The target was a bacterial regulatory protein of the TetR family, from Gordonibacter.

Target sequence: MDSGSRASAARRAIVEAYIDLMEEKPYDSIRVKELVQRSNVARSTFYVHFRDAIDVLEGIEGTLLGLLSLYRSDGDAYKGAIAGMPFECMENWFEVCIEHERVLRALTGPHGDPYFTVRLQNQIRQELNQMMDDDRAPRDRLRPYYVELLTASYIGLMSYIVKEKNKSEYLEAHELASIANSTSAAYYKLSDKAPRLSDERLFGAKAPIGEDGGEDRPETAR

Starting minibinder: GEEELKERIRALQRRAEELAARIHAVGVYDPEEFERLFRAFKRVRARLAEALAEYERRYGRFRP

This is the structural model for those sequences.
Amino acid sequence: MDSGSRASAARRAIVEAYIDLMEEKPYDSIRVKELVQRSNVARSTFYVHFRDAIDVLEGIEGTLLGLLSLYRSDGDAYKGAIAGMPFECMENWFEVCIEHERVLRALTGPHGDPYFTVRLQNQIRQELNQMMDDDRAPRDRLRPYYVELLTASYIGLMSYIVKEKNKSEYLEAHELASIANSTSAAYYKLSDKAPRLSDERLFGAKAPIGEDGGEDRPETAR
Amino acid sequence: GEEELKERIRALQRRAEELAARIHAVGVYDPEEFERLFRAFKRVRARLAEALAEYERRYGRFRP
């Protein structure tokens, strides 16, 4: 076994030990001594890879956040993946939730890091705003509320599917993505025929001309 | 030309798919290896975005 494979095996063992311990006791009470004992790596080997126990946690959290964002783009230049294939990024999101339900359940459970949920919410907000900008959705007074509603729905679905006792009626990732796509129509333009809810439609002002699509068409201000 | 740019786009797509598969195989269990693969994936995705933008500018919407 070469040194790269041995180093990778050591890092995997340490991370597995951290997740095991977080299921048993508070994340901030986990110590290097316990990690070394549970992972069966030498203490000197632990310090080659991680500074301390919190560094292991930060690696787990950072990796999960990265996995959840894998197919997101950083701008307009990759519109084909987002605008034409919103299901791909949504499918990946739910696939990661299903594949990593154990660690997500631990992180969001009674022993987990409450800061992880805050980081996840912030990431979802940033990604939704970027997707809306890429699709040229209006930056009006309703948009922040729609972003919050969508963020809450993703967190709610994640929380539901990672629960230990919800296995009897598990939907697949593509089915969850279809639900999320269908329920987003009111908050996000998903097709030319399903315009986003506007101030006028909600609050009774005069109907704006050509609200369908939102592009190049003015909306009635309130 | 157009066929050369199409082949470059397809090659970048295949590289992104290969990196994504390796990233998923690593999962949460090797943060150091994940970070290395994730940075490579982002670089390939950026190159893909540039190639797609050039293709659309010159030839219209790309179709795989």

Every structure and every effect on binding described here came from computation, and none was measured.

## Round 1: H24F, V28I, D30T, F41W

Binder H24 touched the target's L70 and hydrogen-bonded to its N92, while V28 rested on target T63, L64 and H100. Binder D30 bonded to target S8 and R11, and F41 lay against target L70 and Y71.

This variant was predicted to be a far weaker binder than the start, and could not be placed reliably. Losing the polar bonds of H24 and D30 may have contributed.

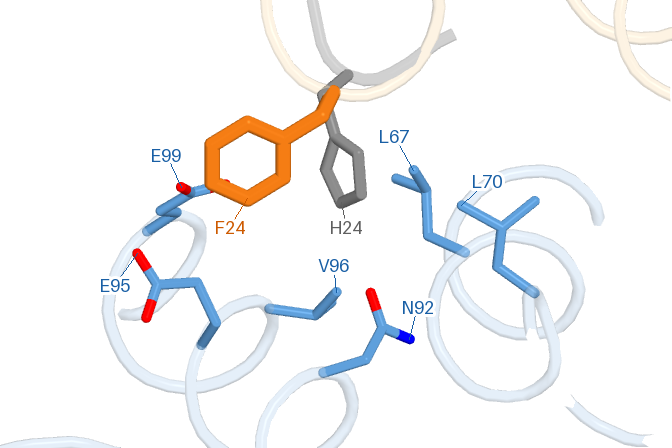
H24F overlaid on the earlier pose near target L70 and N92, with the old side chain gray, the new one orange and the target blue. Here and below, any dashes link polar atoms that lie close in one sampled model; the text counts only contacts that most of the models share.

## Round 2: I23D, D30E, E33R

Binder I23 leaned on target L70, D30 formed a salt bridge with target R11, and E33 grazed that same arginine.

The variant was expected to lose much of its affinity. Its position was uncertain, but a charge against leucine and an arginine beside arginine both looked unfavorable.

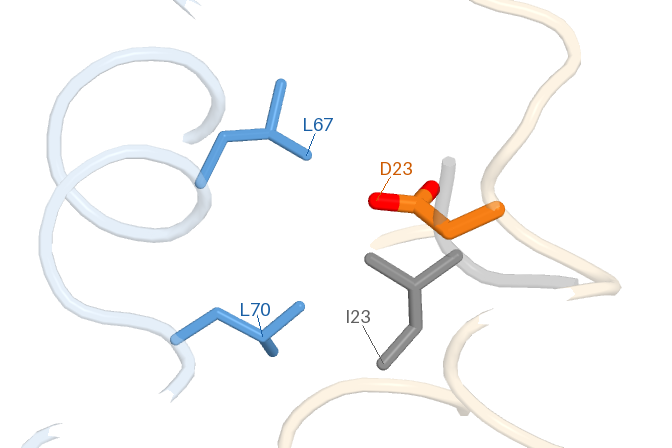
I23D overlaid on the earlier pose, beside target L67 and L70.

## Round 3: V28I, Y29W, A53I

In the binder's loop, V28 touched target T63, L64 and H100, and Y29 covered target R12, V15, E16 and I19. A53, on the second helix, had no regular partner.

Were the binder to take on these swaps, the predicted result would be improved binding, and they were carried forward. I28 also reached target V103, W29 kept the tyrosine's contacts, and I53 brushed target A81. The larger side chains probably buried more nonpolar surface, though none was tested alone.

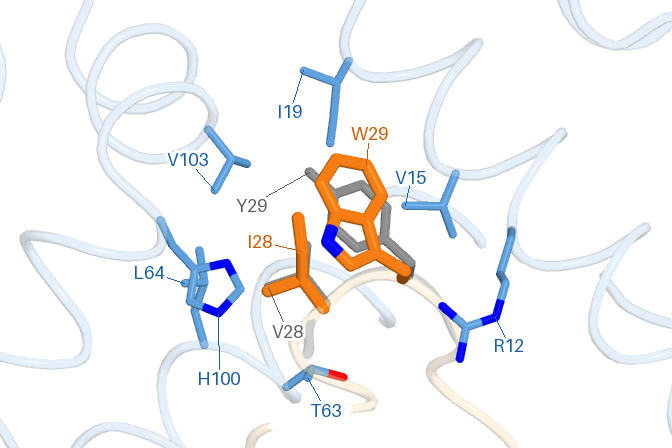
V28I and Y29W among target R12, V15, I19, T63, H100 and V103.

## Round 4: V44A, E50I

Neither V44 nor E50, both on the binder's second helix, made lasting contact with the target.

For this pair, predicted binding was higher, and both were kept. The new residues stayed off the target, although binder A49 now met target Y78. Any benefit was presumably indirect.

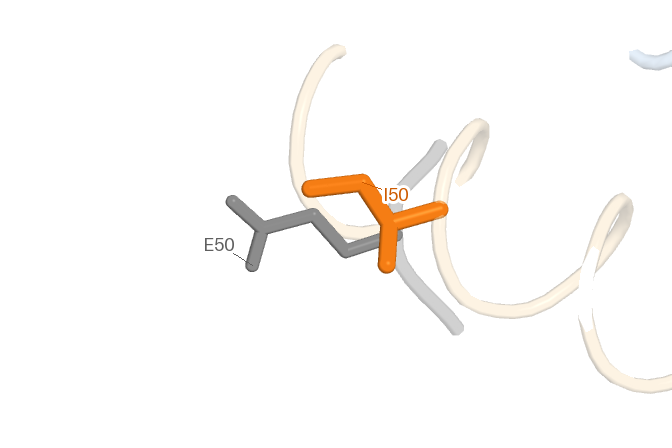
E50I, with no target residue near enough to draw.

## Round 5: A20E, L52F

Binder A20 sat against target Y71, and L52 against target A81.

Predicted binding after these swaps was sharply reduced. E20 gained a hydrogen bond to Y71 and F52 moved to target Y78, but binder F41 left Y71 and K42 lost its bond to the target's L70 backbone. The extra bulk may have unsettled neighboring contacts.

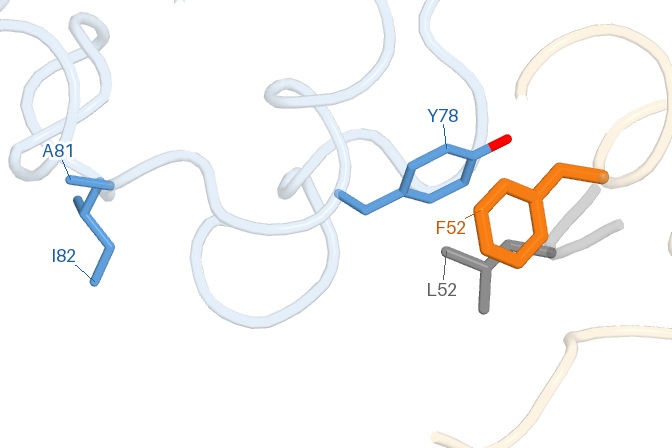
L52F near target Y78, A81 and I82.

## Round 6: I23H, F34H

Binder I23 touched target L70, and F34 lay across target T63, G66 and L67.

Modeling suggested that the binder lost a great deal of affinity, with no dependable placement. Polar histidines probably suited this leucine-rich patch poorly.

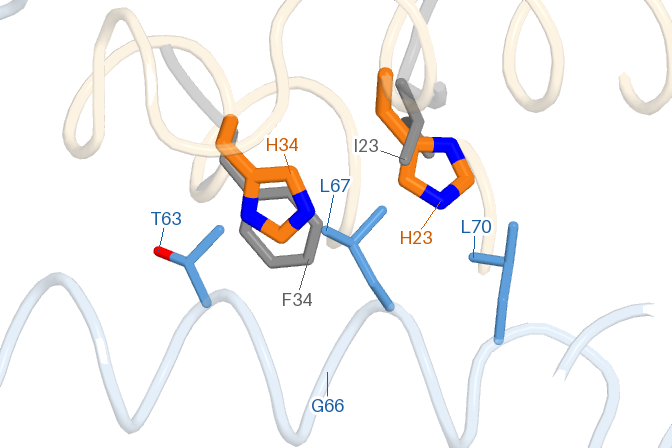
F34H and I23H overlaid on the earlier pose, facing target T63, G66, L67 and L70.

## Round 7: F34I, E56D

Binder F34 covered the target helix around G66, whereas E56 had no consistent contact.

This variant was predicted to be a far weaker binder than the best design so far, and its docking was unresolved. F34I was the likelier cause: glycine leaves a shallow hollow that a flat ring may fill better than a branched chain.

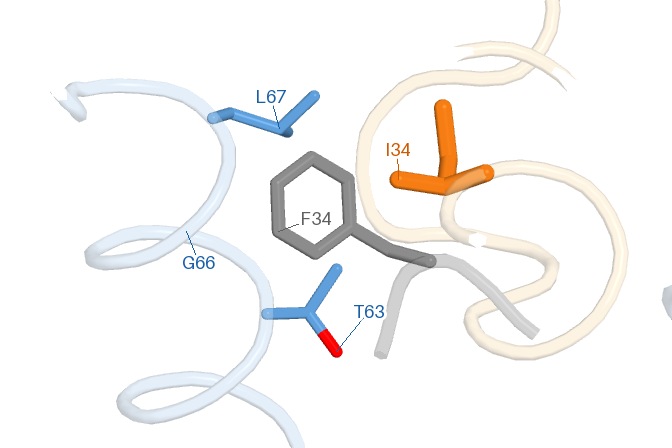
F34I by target T63, G66 and L67.

## Round 8: I28V, W29G, R45K

Binder I28 touched target T63, L64, H100 and V103, and W29 spanned the target's R12 to I19. Binder R45 lay against target Y71 and I82, hydrogen-bonding to the Y71 backbone.

The variant was expected to lose affinity heavily, and no trustworthy complex emerged. Glycine removed a whole ring system and may have loosened the loop, while lysine offered fewer hydrogen-bonding options than arginine.

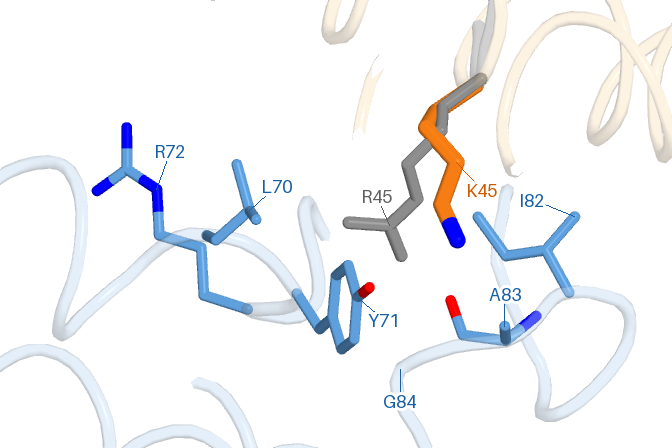
R45K overlaid on the earlier pose, near target L70, Y71 and I82.

## Round 9: I28H, R45Q

Binder I28 occupied the patch by target H100 and V103, and R45 held the target's loop at Y71.

Were the binder to take on both, a large loss of binding would be expected. The model could not settle on a placement. Histidine may have been too polar for that patch, or glutamine too short for the loop.

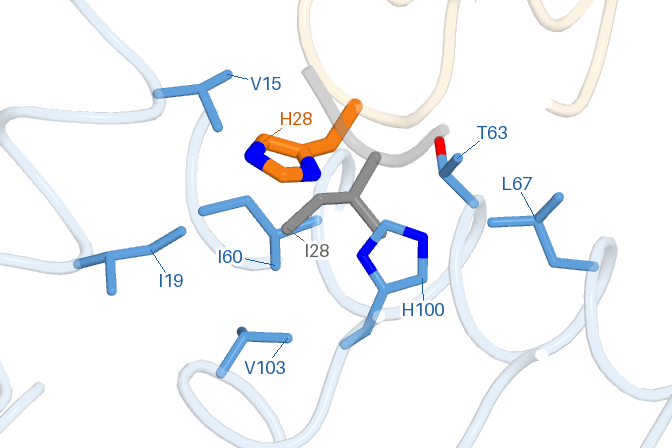
I28H overlaid on the earlier pose, among target I60, T63, H100 and V103.

## Round 10: I28V, W29S, R45K, L52E

Binder I28 and W29 covered the surface around target T63 and V15, R45 met target Y71, and L52 touched target A81.

For this set, predicted binding was much lower, and the geometry was unreliable. Stripping nonpolar surface from several sites at once was a plausible cause.

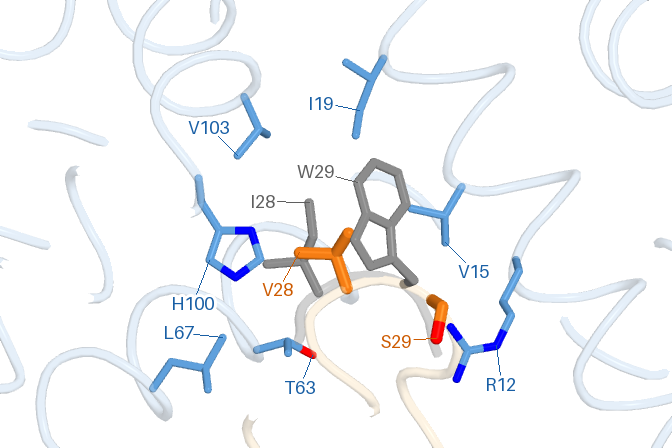
I28V and W29S overlaid on the earlier pose, near target R12, V15, T63 and H100.

## Round 11: D30E, E32P, A46Y, E56P

Binder D30 and E32 both formed salt bridges with target R11, and D30 also bonded to target S8. A46 skimmed target Y78, and E56 had no regular partner.

Computed binding after these swaps fell steeply. E30 added a salt bridge to target R12, but P32 lost the one to R11, binder R45 stopped resting on target Y71, and Y46 still only skimmed Y78. Proline at 56 may also have disrupted the helix.

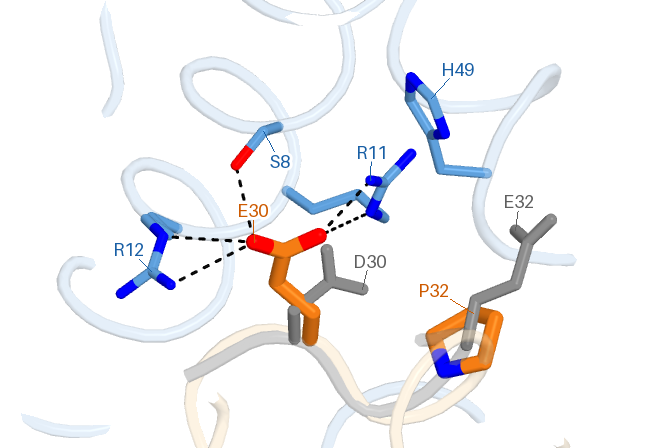
D30E and E32P near target S8, R11 and R12.

## Round 12: P31E, A49V

Binder P31 nestled against target V15 and G59, and A49 against target Y78 and I82.

Modeling suggested a large drop in affinity. E31 touched target T63 instead, V49 traded I82 for A77, and binder K42 and R45 lost their bonds to the target backbone. Both sites may need compact side chains.

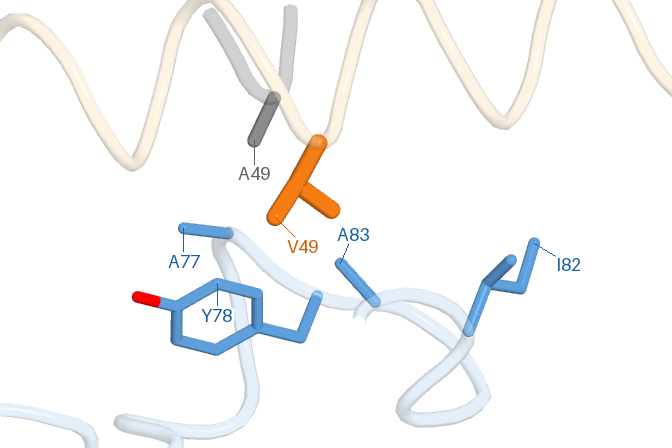
A49V beside target A77, Y78 and I82.

## Round 13: I28V, W29L, F38K, K42R

Binder I28 reached target V103, and W29 covered target R12, V15, E16 and I19. Binder F38 rested on target G66 and L70, and K42 bonded to the L70 backbone.

This variant was predicted to bind about as well as the best design so far, and was not kept. V28 lost V103, L29 retained only R12, and K38 just grazed L70. A new salt bridge from R42 to target D74 may have compensated.

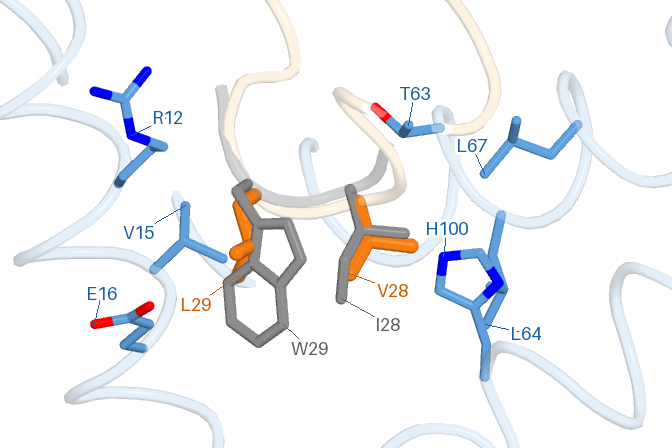
I28V and W29L near target R12, V15, T63 and H100.

## Round 14: F34Y, F38L, A46I

Binder F34 and F38 flanked target G66, touching L67 and L70 respectively, while A46 skimmed target Y78.

The variant was expected to lose much of its affinity, with no credible docking. Since position 38 had tolerated lysine, suspicion fell on the added hydroxyl at 34 or the bulk at 46.

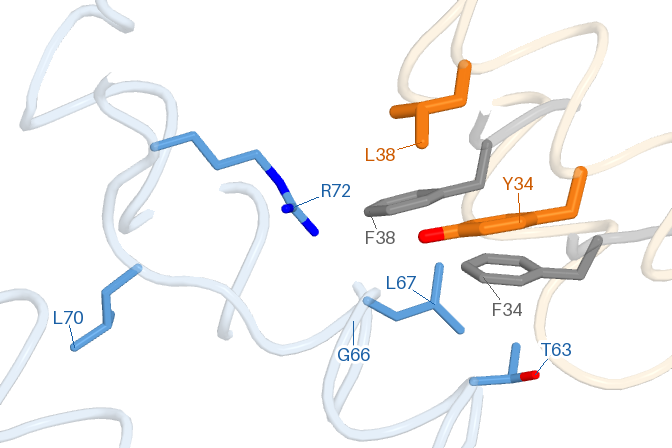
F34Y and F38L by target T63, G66, L67 and L70.

## Round 15: E7A, I28V, F38R, P64A

Binder E7 and P64 made no lasting contacts. I28 touched target T63, L64, H100 and V103, and F38 lay on target G66 and L70.

Were the binder to take on these four, improved binding would be predicted, and they were adopted. V28 reached target I60, and its backbone hydrogen-bonded to target H100. Binder H24 gained a bond to target E99, and W29 traded target I19 for V103. R38 only brushed L70, and A7 and A64 stayed clear. A reseated loop may explain the gain, though no single swap could be credited.

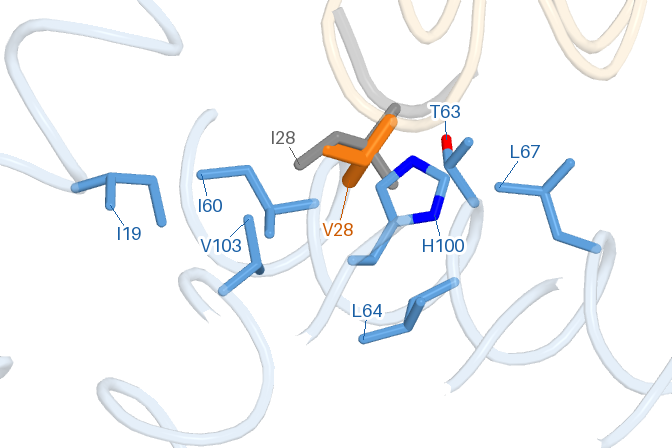
I28V among target I60, T63, H100 and V103.

## Round 16: P31E, F41Y, R61Q

Binder P31 sat on target V15 and G59, F41 on target L70 and Y71, and R61 grazed target A83.

For this trio, predicted binding was far lower. The binder shifted, E31 and Y41 made only glancing contacts, Q61 had no steady partner, and I23 left target L70. Added polarity at two nonpolar contacts probably displaced it.

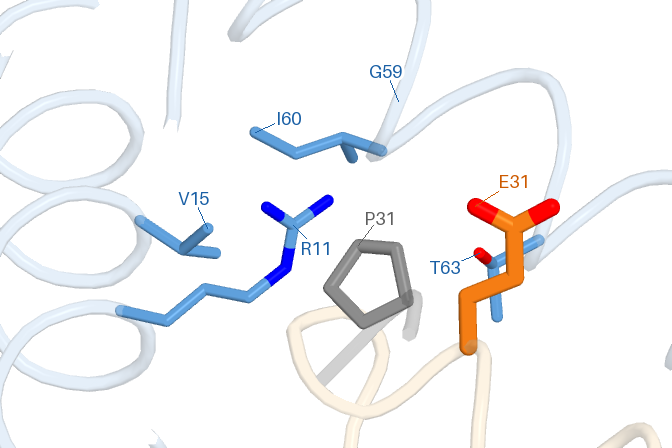
P31E near target V15, G59 and T63.

## What the target wants

The best design came from round 15, with a confidently modeled interface and far stronger predicted binding than the start.

Final minibinder: GEEELKARIRALQRRAEELAARIHAVGVWDPEEFERLRRAFKRARARLAIALIEYERRYGRFRA

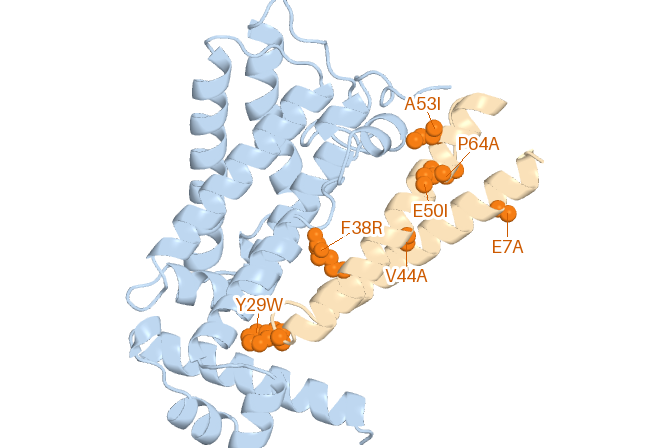
The final complex, with the target pale blue, the binder pale orange and side chains changed from the start as orange spheres.

Although swaps were never tested singly, the predictions favored a nonpolar center: binder F34 over target G66 and L67, with I23 and F41 against target L70. In and beside the binder's loop, they favored valine or isoleucine at 28, a large side chain such as tryptophan at 29, and proline at 31.

Around that center, they favored acidic D30 and E32 facing target R11, H24 bonding to target N92 and E99, and R45 beside target Y71. Binder A49 and L52 suited the surface at target Y78 and A81, and position 38 tolerated a basic residue.

The predictions argued against polar groups at binder positions 23, 31, 34 and 41, tiny residues at 29, shorter replacements for R45, and added bulk at 20, 46, 49 or 52. A new hydrogen bond or salt bridge was no guarantee of better predicted binding when established contacts were lost.